User: How does a nanobody grip a site made of helices and loops, where oily side chains mingle with charged and polar ones? The target is a pentatricopeptide repeat-containing protein from Quercus suber, possibly just one domain of it.

Target sequence: MVVKTFLGIHCACVHGGLVSEGKEYFRRMSEEFGITPLIQHHGCMVDLFGRAGLIQEARNLVNSMPMDPDVPVWGALLSGSRMHGNIETREIALIEN

Starting nanobody: EVQLVESGGGQVETGGSLRLSCQASGSTSDILLLAWFRQRPGKEREFVATINTFLETITYGSSVKGRFTISRDNAKSTVYLQMNSLKPEDTAVYYCYARVNLRRSWGQGTQVTVSS

Model: It must cover the oily patches while finding partners for the polar groups it buries. All structures and binding outcomes here are computed, with no experiment behind them. Numbering runs sequentially along each chain, not by an antibody scheme.

User: The starting design is the current lead. In its CDR2, L55 packs against target F26 and L61, and the backbone of I58 hydrogen-bonds to target E31. Is L55Y/I58T predicted to bind more tightly?

Model: No, predicted binding is essentially unchanged. Tyrosine adds target K23 and M45, and threonine keeps the backbone bond, but binder F54 trades target E57 for K23. The extra reach brings no evident benefit.

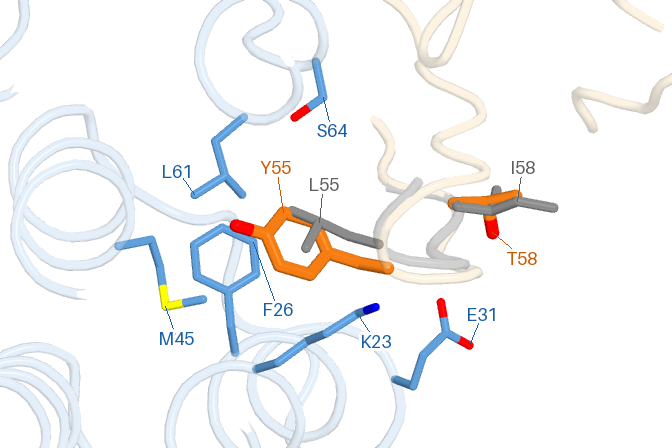
L55Y/I58T near target K23, F26, E31, M45 and L61, with old side chains gray, new ones orange and target residues blue. In every panel, a dashed line is a polar contact in that particular model; the text follows the consensus of the predictions, so the two can differ.

User: Binder R104, in CDR3, forms a salt bridge with target D68. What is the verdict on R104K?

Model: Neutral; predicted binding is flat. Lysine is also positive and keeps the bridge.

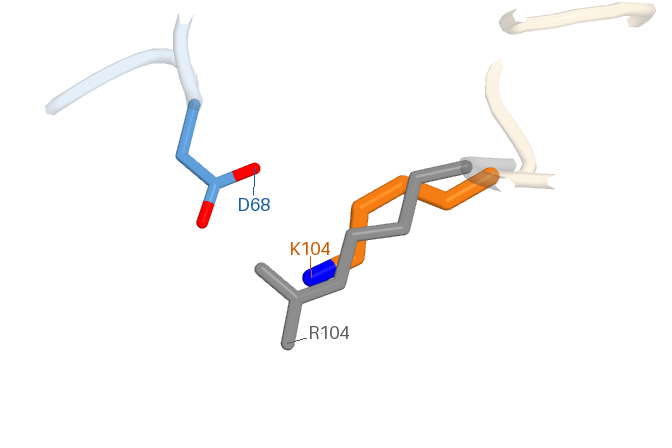
R104K beside target D68.

User: Binder L33, in CDR1, rests on target S64, M65 and P66. Is L33Y a gain, a loss or neutral?

Model: A predicted loss. The variant has no reliable pose, so its contacts are unknown. The ring may be too bulky for this spot.

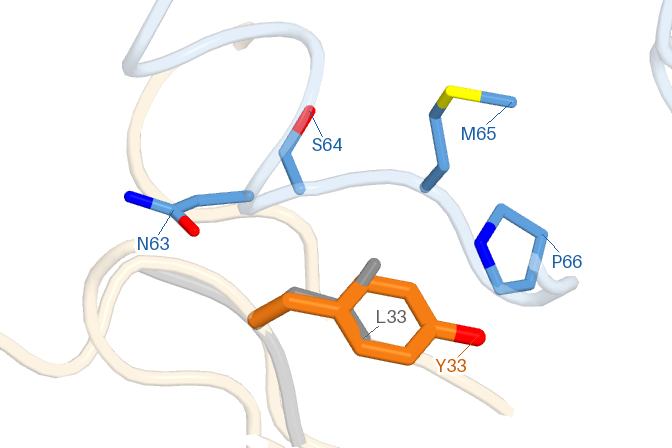
L33Y with target N63, S64, M65 and P66.

User: L33I/F54N/E56Q alters that leucine and two CDR2 residues: F54, lying against target E57, N60 and L61, and E56, which grazes target R27 and E31. Does it bind less or more avidly?

Model: Less avidly, by prediction, again without a trustworthy pose. Losing the aromatic cover over target L61 could hurt, but no single mutation can be blamed.

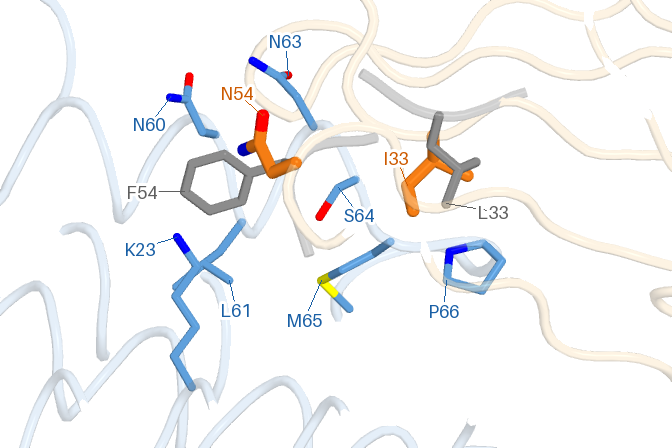
L33I/F54N laid onto the earlier design's pose, near target L61, S64 and P66.

User: Binder L32, in CDR1, leans on target N60. Does L32A tighten binding?

Model: No; predicted binding is weaker, and the placement is uncertain. Alanine may be too short to reach the target helix.

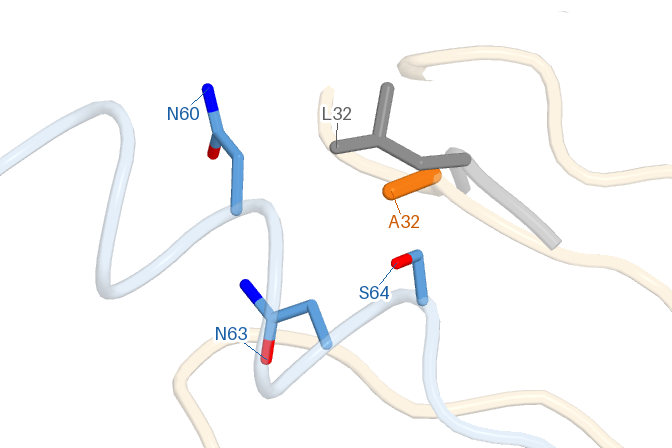
L32A with target N60, N63 and S64.

User: How would you judge R104Q, which takes the binder's positive charge away from target D68?

Model: Neutral in the predictions. Glutamine only brushes D68, so this salt bridge appears dispensable, perhaps because binder R99 also pairs with that aspartate.

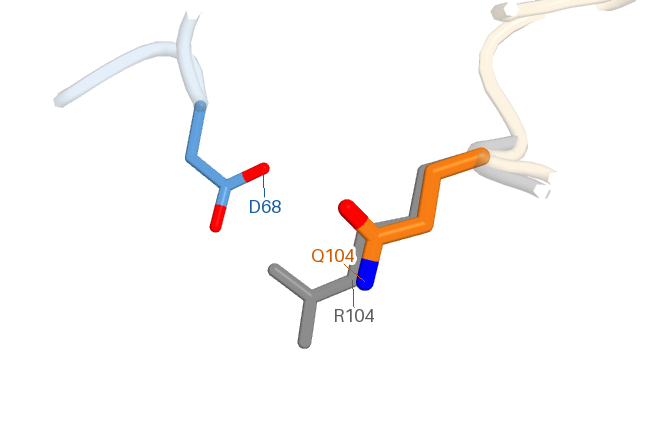
R104Q beside target D68.

User: L32I/L55I replaces the binder leucines on target N60 and on target F26 and L61. Which label fits?

Model: Neutral, as computed. Both isoleucines keep those partners, and I55 adds target K23 and R27, though binder L33 and N52 lose some contacts around target S64 to P66. Similar size and oiliness probably make the swaps tolerable. The starting design still leads.

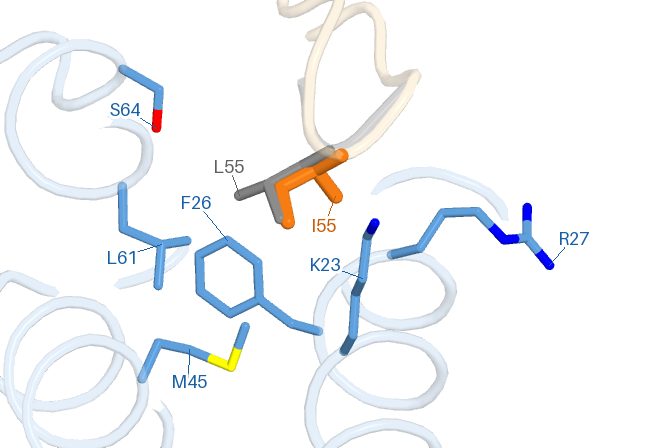
L55I with target K23, F26, R27 and L61.

User: Binder R103, in CDR3, hardly meets target E96. Is R103K less or more avid?

Model: Equally avid, in the model. Lysine is just as marginal, suggesting that these opposite charges contribute little.

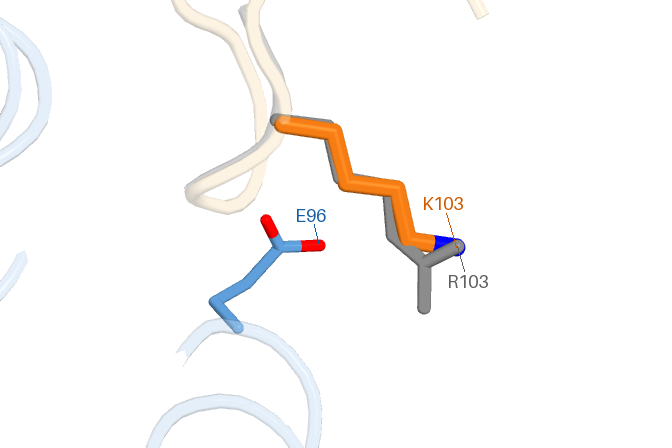
R103K near target E96.

User: In CDR3, binder L102 nestles among target R59, V62, W74, L77 and I92, with its backbone bonded to target N63. Does L102Y bind more tightly?

Model: Yes, it is predicted to bind far more tightly, and becomes the current lead. Tyrosine keeps target V62, W74 and the backbone bond, reaches L94 and hydrogen-bonds to E91. Binder Y97 also gains a bond to the backbone of target M65. A ring with a polar tip plausibly suits an oily pocket with an acidic rim.

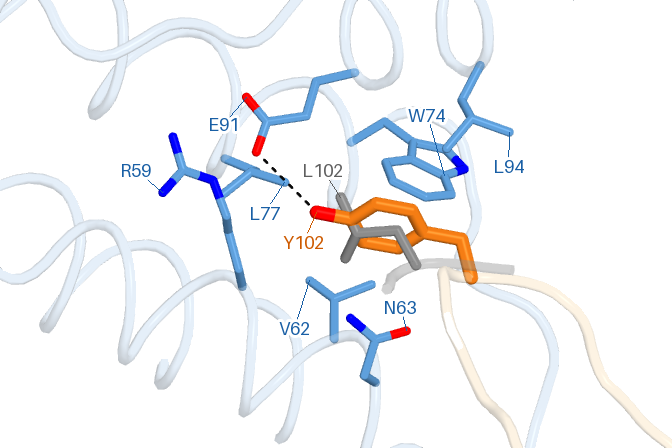
L102Y with target V62, N63, W74, E91 and L94.

User: Binder R99, in CDR3, now touches target N63, bonds to the backbone of M67 and pairs with D68. Your verdict on R99K?

Model: Strongly unfavourable; predicted binding falls sharply. Lysine bonds to the backbone of target V62 and M65 instead, the salt bridge goes, and binder Y97 loses target M65 and P66. Arginine's broad guanidinium group can probably span backbone and acid as lysine's single amine cannot.

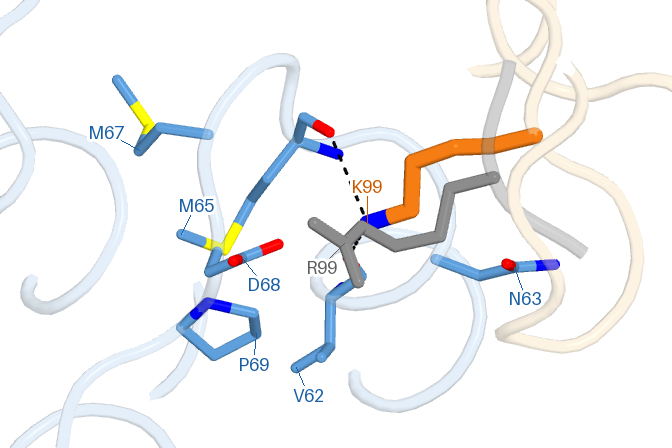
R99K with target V62, M65, M67 and D68.

User: Binder L33 sits on target S64 and P66, and CDR2's T59 on target S30. Is L33G/T59A a gain, a loss or neutral?

Model: A predicted gain, making it the current lead. Both small residues scarcely touch the target, but binder A35 and T50 now pack against target P66, and the backbone of binder I58 bonds to target S30. Removing bulk may let the surfaces settle closer, although neither mutation can be credited separately.

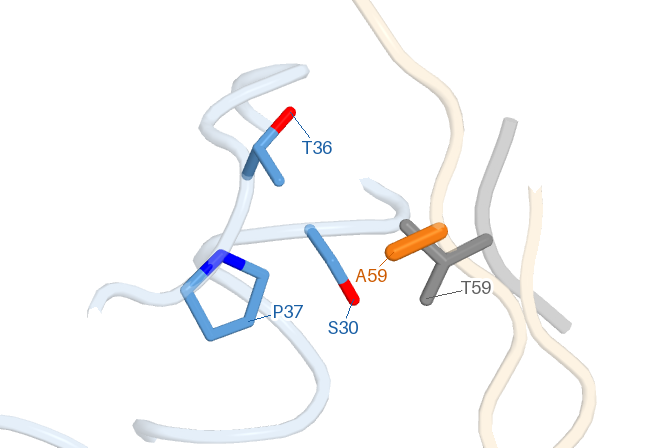
T59A with target S30, T36 and P37.

User: Binder R103 has no lasting target contact in this lead. Does R103I bind less or more avidly?

Model: Equally avidly, by prediction. Isoleucine merely skims target R90, and added contacts from binder Y102 to target L77 and E91 bring no clear benefit. The lead stands.

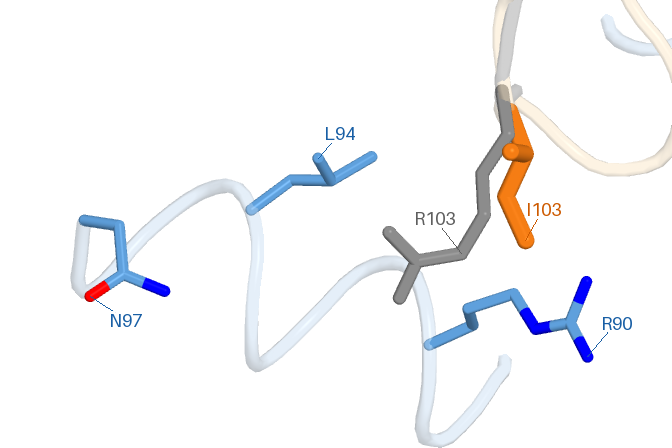
R103I near target R90, L94 and N97.

User: Binder L32 currently touches target N60 and S64. Does L32N strengthen binding?

Model: No, computed binding stays about level, so it is not adopted. Asparagine keeps both partners, though binder A35 and Y97 lose some contact with target P66 and M67. Considering the alanine and isoleucine variants too, reach seems to matter more here than oiliness.

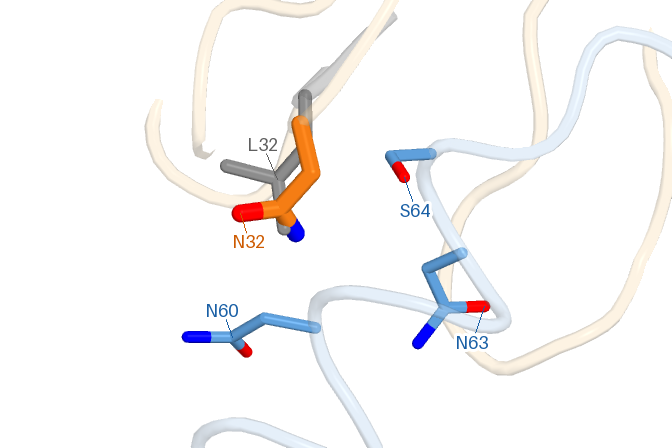
L32N with target N60, N63 and S64.

User: Binder T57, in CDR2, touches target R27. CDR3's Y97 packs against target P66 and M67 and bonds to M67 and D68, while Y102 contacts target R59, V62, N63 and W74. How do you rate T57H/Y97W/Y102V?

Model: Very unfavourable; predicted binding drops a long way. Histidine shifts to target F26, tryptophan retains only P66, and valine keeps just W74 and the backbone bond to N63. Lost hydrogen bonds and an underfilled pocket are both plausible causes, and this trial cannot separate them.

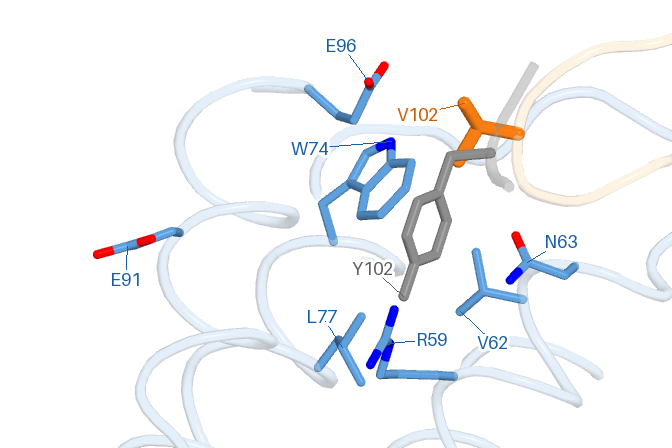
Y102V with target R59, V62, N63 and W74.

User: The backbone of binder I58 bonds to target S30 and E31. How would you label I58T alone?

Model: Neutral, as predicted binding goes, and the lead is unchanged. Threonine keeps those bonds and adds one to E31, while binder R104 loses packing against target D68. The backbone seems to do the work at position 58.

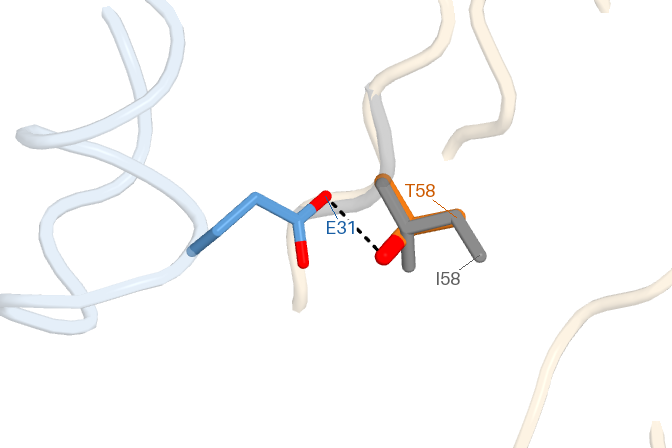
I58T beside target E31.

User: Binder G33 grazes target S64, F54 covers target E57, N60 and L61, and L55 meets target F26, M45 and L61. Is G33L/F54M/L55R less or more avid?

Model: Far less avid in the prediction, with no dependable pose. Arginine would bring a charge into an oily patch, but the lost ring at 54 or the restored bulk at 33 could also be responsible.

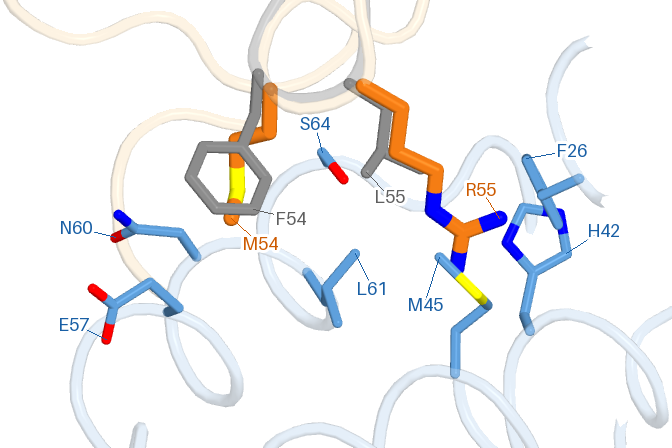
F54M/L55R laid onto the earlier design's pose, near target F26, M45, N60 and L61.

User: L32N/I58T/Y102L changes the binder leucine on target N60 and S64, the isoleucine backbone-bonded to target S30 and E31, and the tyrosine by target V62 and W74. Does it bind more tightly?

Model: Yes, it is predicted to, and all three mutations enter the current lead. N32 adds target N63, T58 keeps its backbone bonds, and L102 regains target L77 and I92. Binder T57 and A59 also pick up packing around target S30 and T36. The first two mutations are neutral alone, and tyrosine beats leucine in the starting design, so the benefit probably depends on the combination or the surrounding residues. The contacts do not settle which.

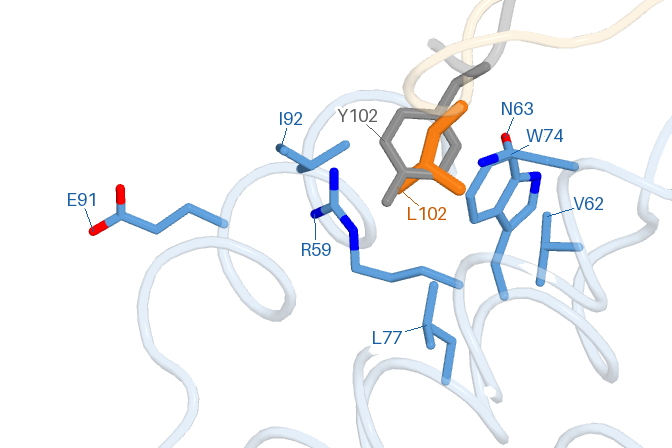
Y102L with target R59, V62, W74, L77 and I92.

User: Binder L102 again fills the pocket around target V62, W74 and L77, while R103 just brushes target E96. What is the verdict on L102V/R103L?

Model: Unfavourable; predicted binding goes down. Valine touches only target I92 and E96 and loses the backbone bond to N63, while L103 finds no stable partner. Since other mutations at 103 are neutral, the shorter valine is the likelier cause.

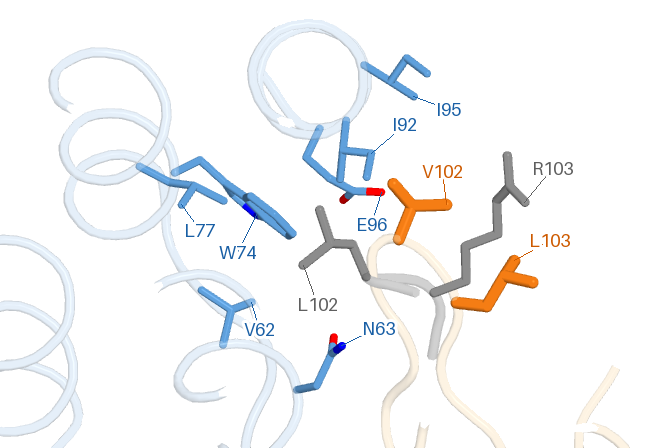
L102V/R103L with target V62, W74, L77, I92 and E96.

User: In CDR3, binder V100 lightly touches target N63, and N101 skims target R59 and N63. Is V100T/N101Q a gain, a loss or neutral?

Model: A predicted loss, so the lead stays. The new residues make the same faint contacts, which leaves the result unexplained.

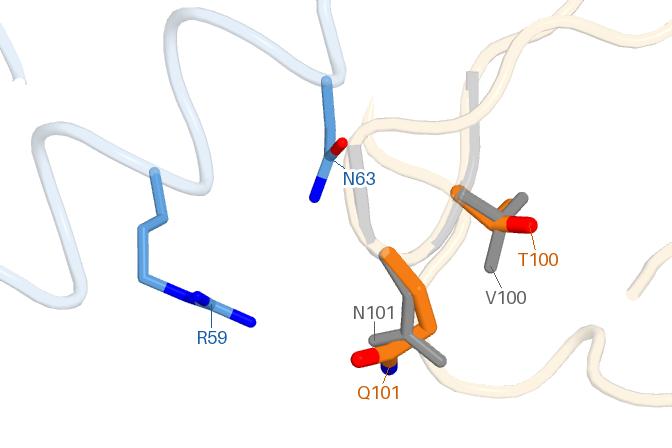
V100T/N101Q near target R59 and N63.

User: Which design is best overall, and what does this target want from a binder?

Model: The best carries L32N/L33G/I58T/T59A, with leucine back at 102. It has a confidently modelled interface and is predicted to bind far better than the start.

Final sequence: EVQLVESGGGQVETGGSLRLSCQASGSTSDINGLAWFRQRPGKEREFVATINTFLETTAYGSSVKGRFTISRDNAKSTVYLQMNSLKPEDTAVYYCYARVNLRRSWGQGTQVTVSS

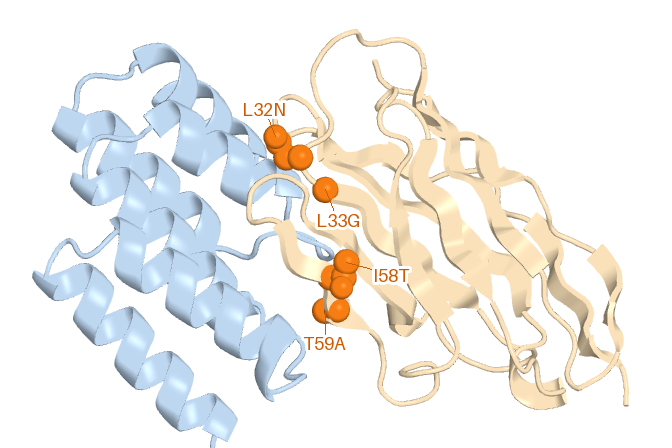
The whole final complex, with the target pale blue, the binder pale orange and side chains that differ from the start as orange spheres.

The predictions favour a CDR3 with arginine at 99 to engage target D68, tyrosine at 97 to bond with target M67 and D68, and a sizeable hydrophobic residue at 102 against target V62 and W74. Leucine or tyrosine serves there, depending on context.

In CDR2, they favour keeping binder F54 and an uncharged, hydrophobic residue at 55 over target F26 and L61, with the backbone at 58 bonded to target S30 and E31. Small residues at binder 33 and 59 do well together, with binder A35, F37 and T50 cradling target P66. Binder 32 needs enough length to reach target N60, while 103 and 104 tolerate the substitutions tried.

The predictions argue against lysine at binder 99, alanine at 32 and tyrosine at 33. Valine at 102, arginine at 55, replacing F54 or Y97, and altering 100 and 101 also look risky, though that evidence comes only from combined mutations.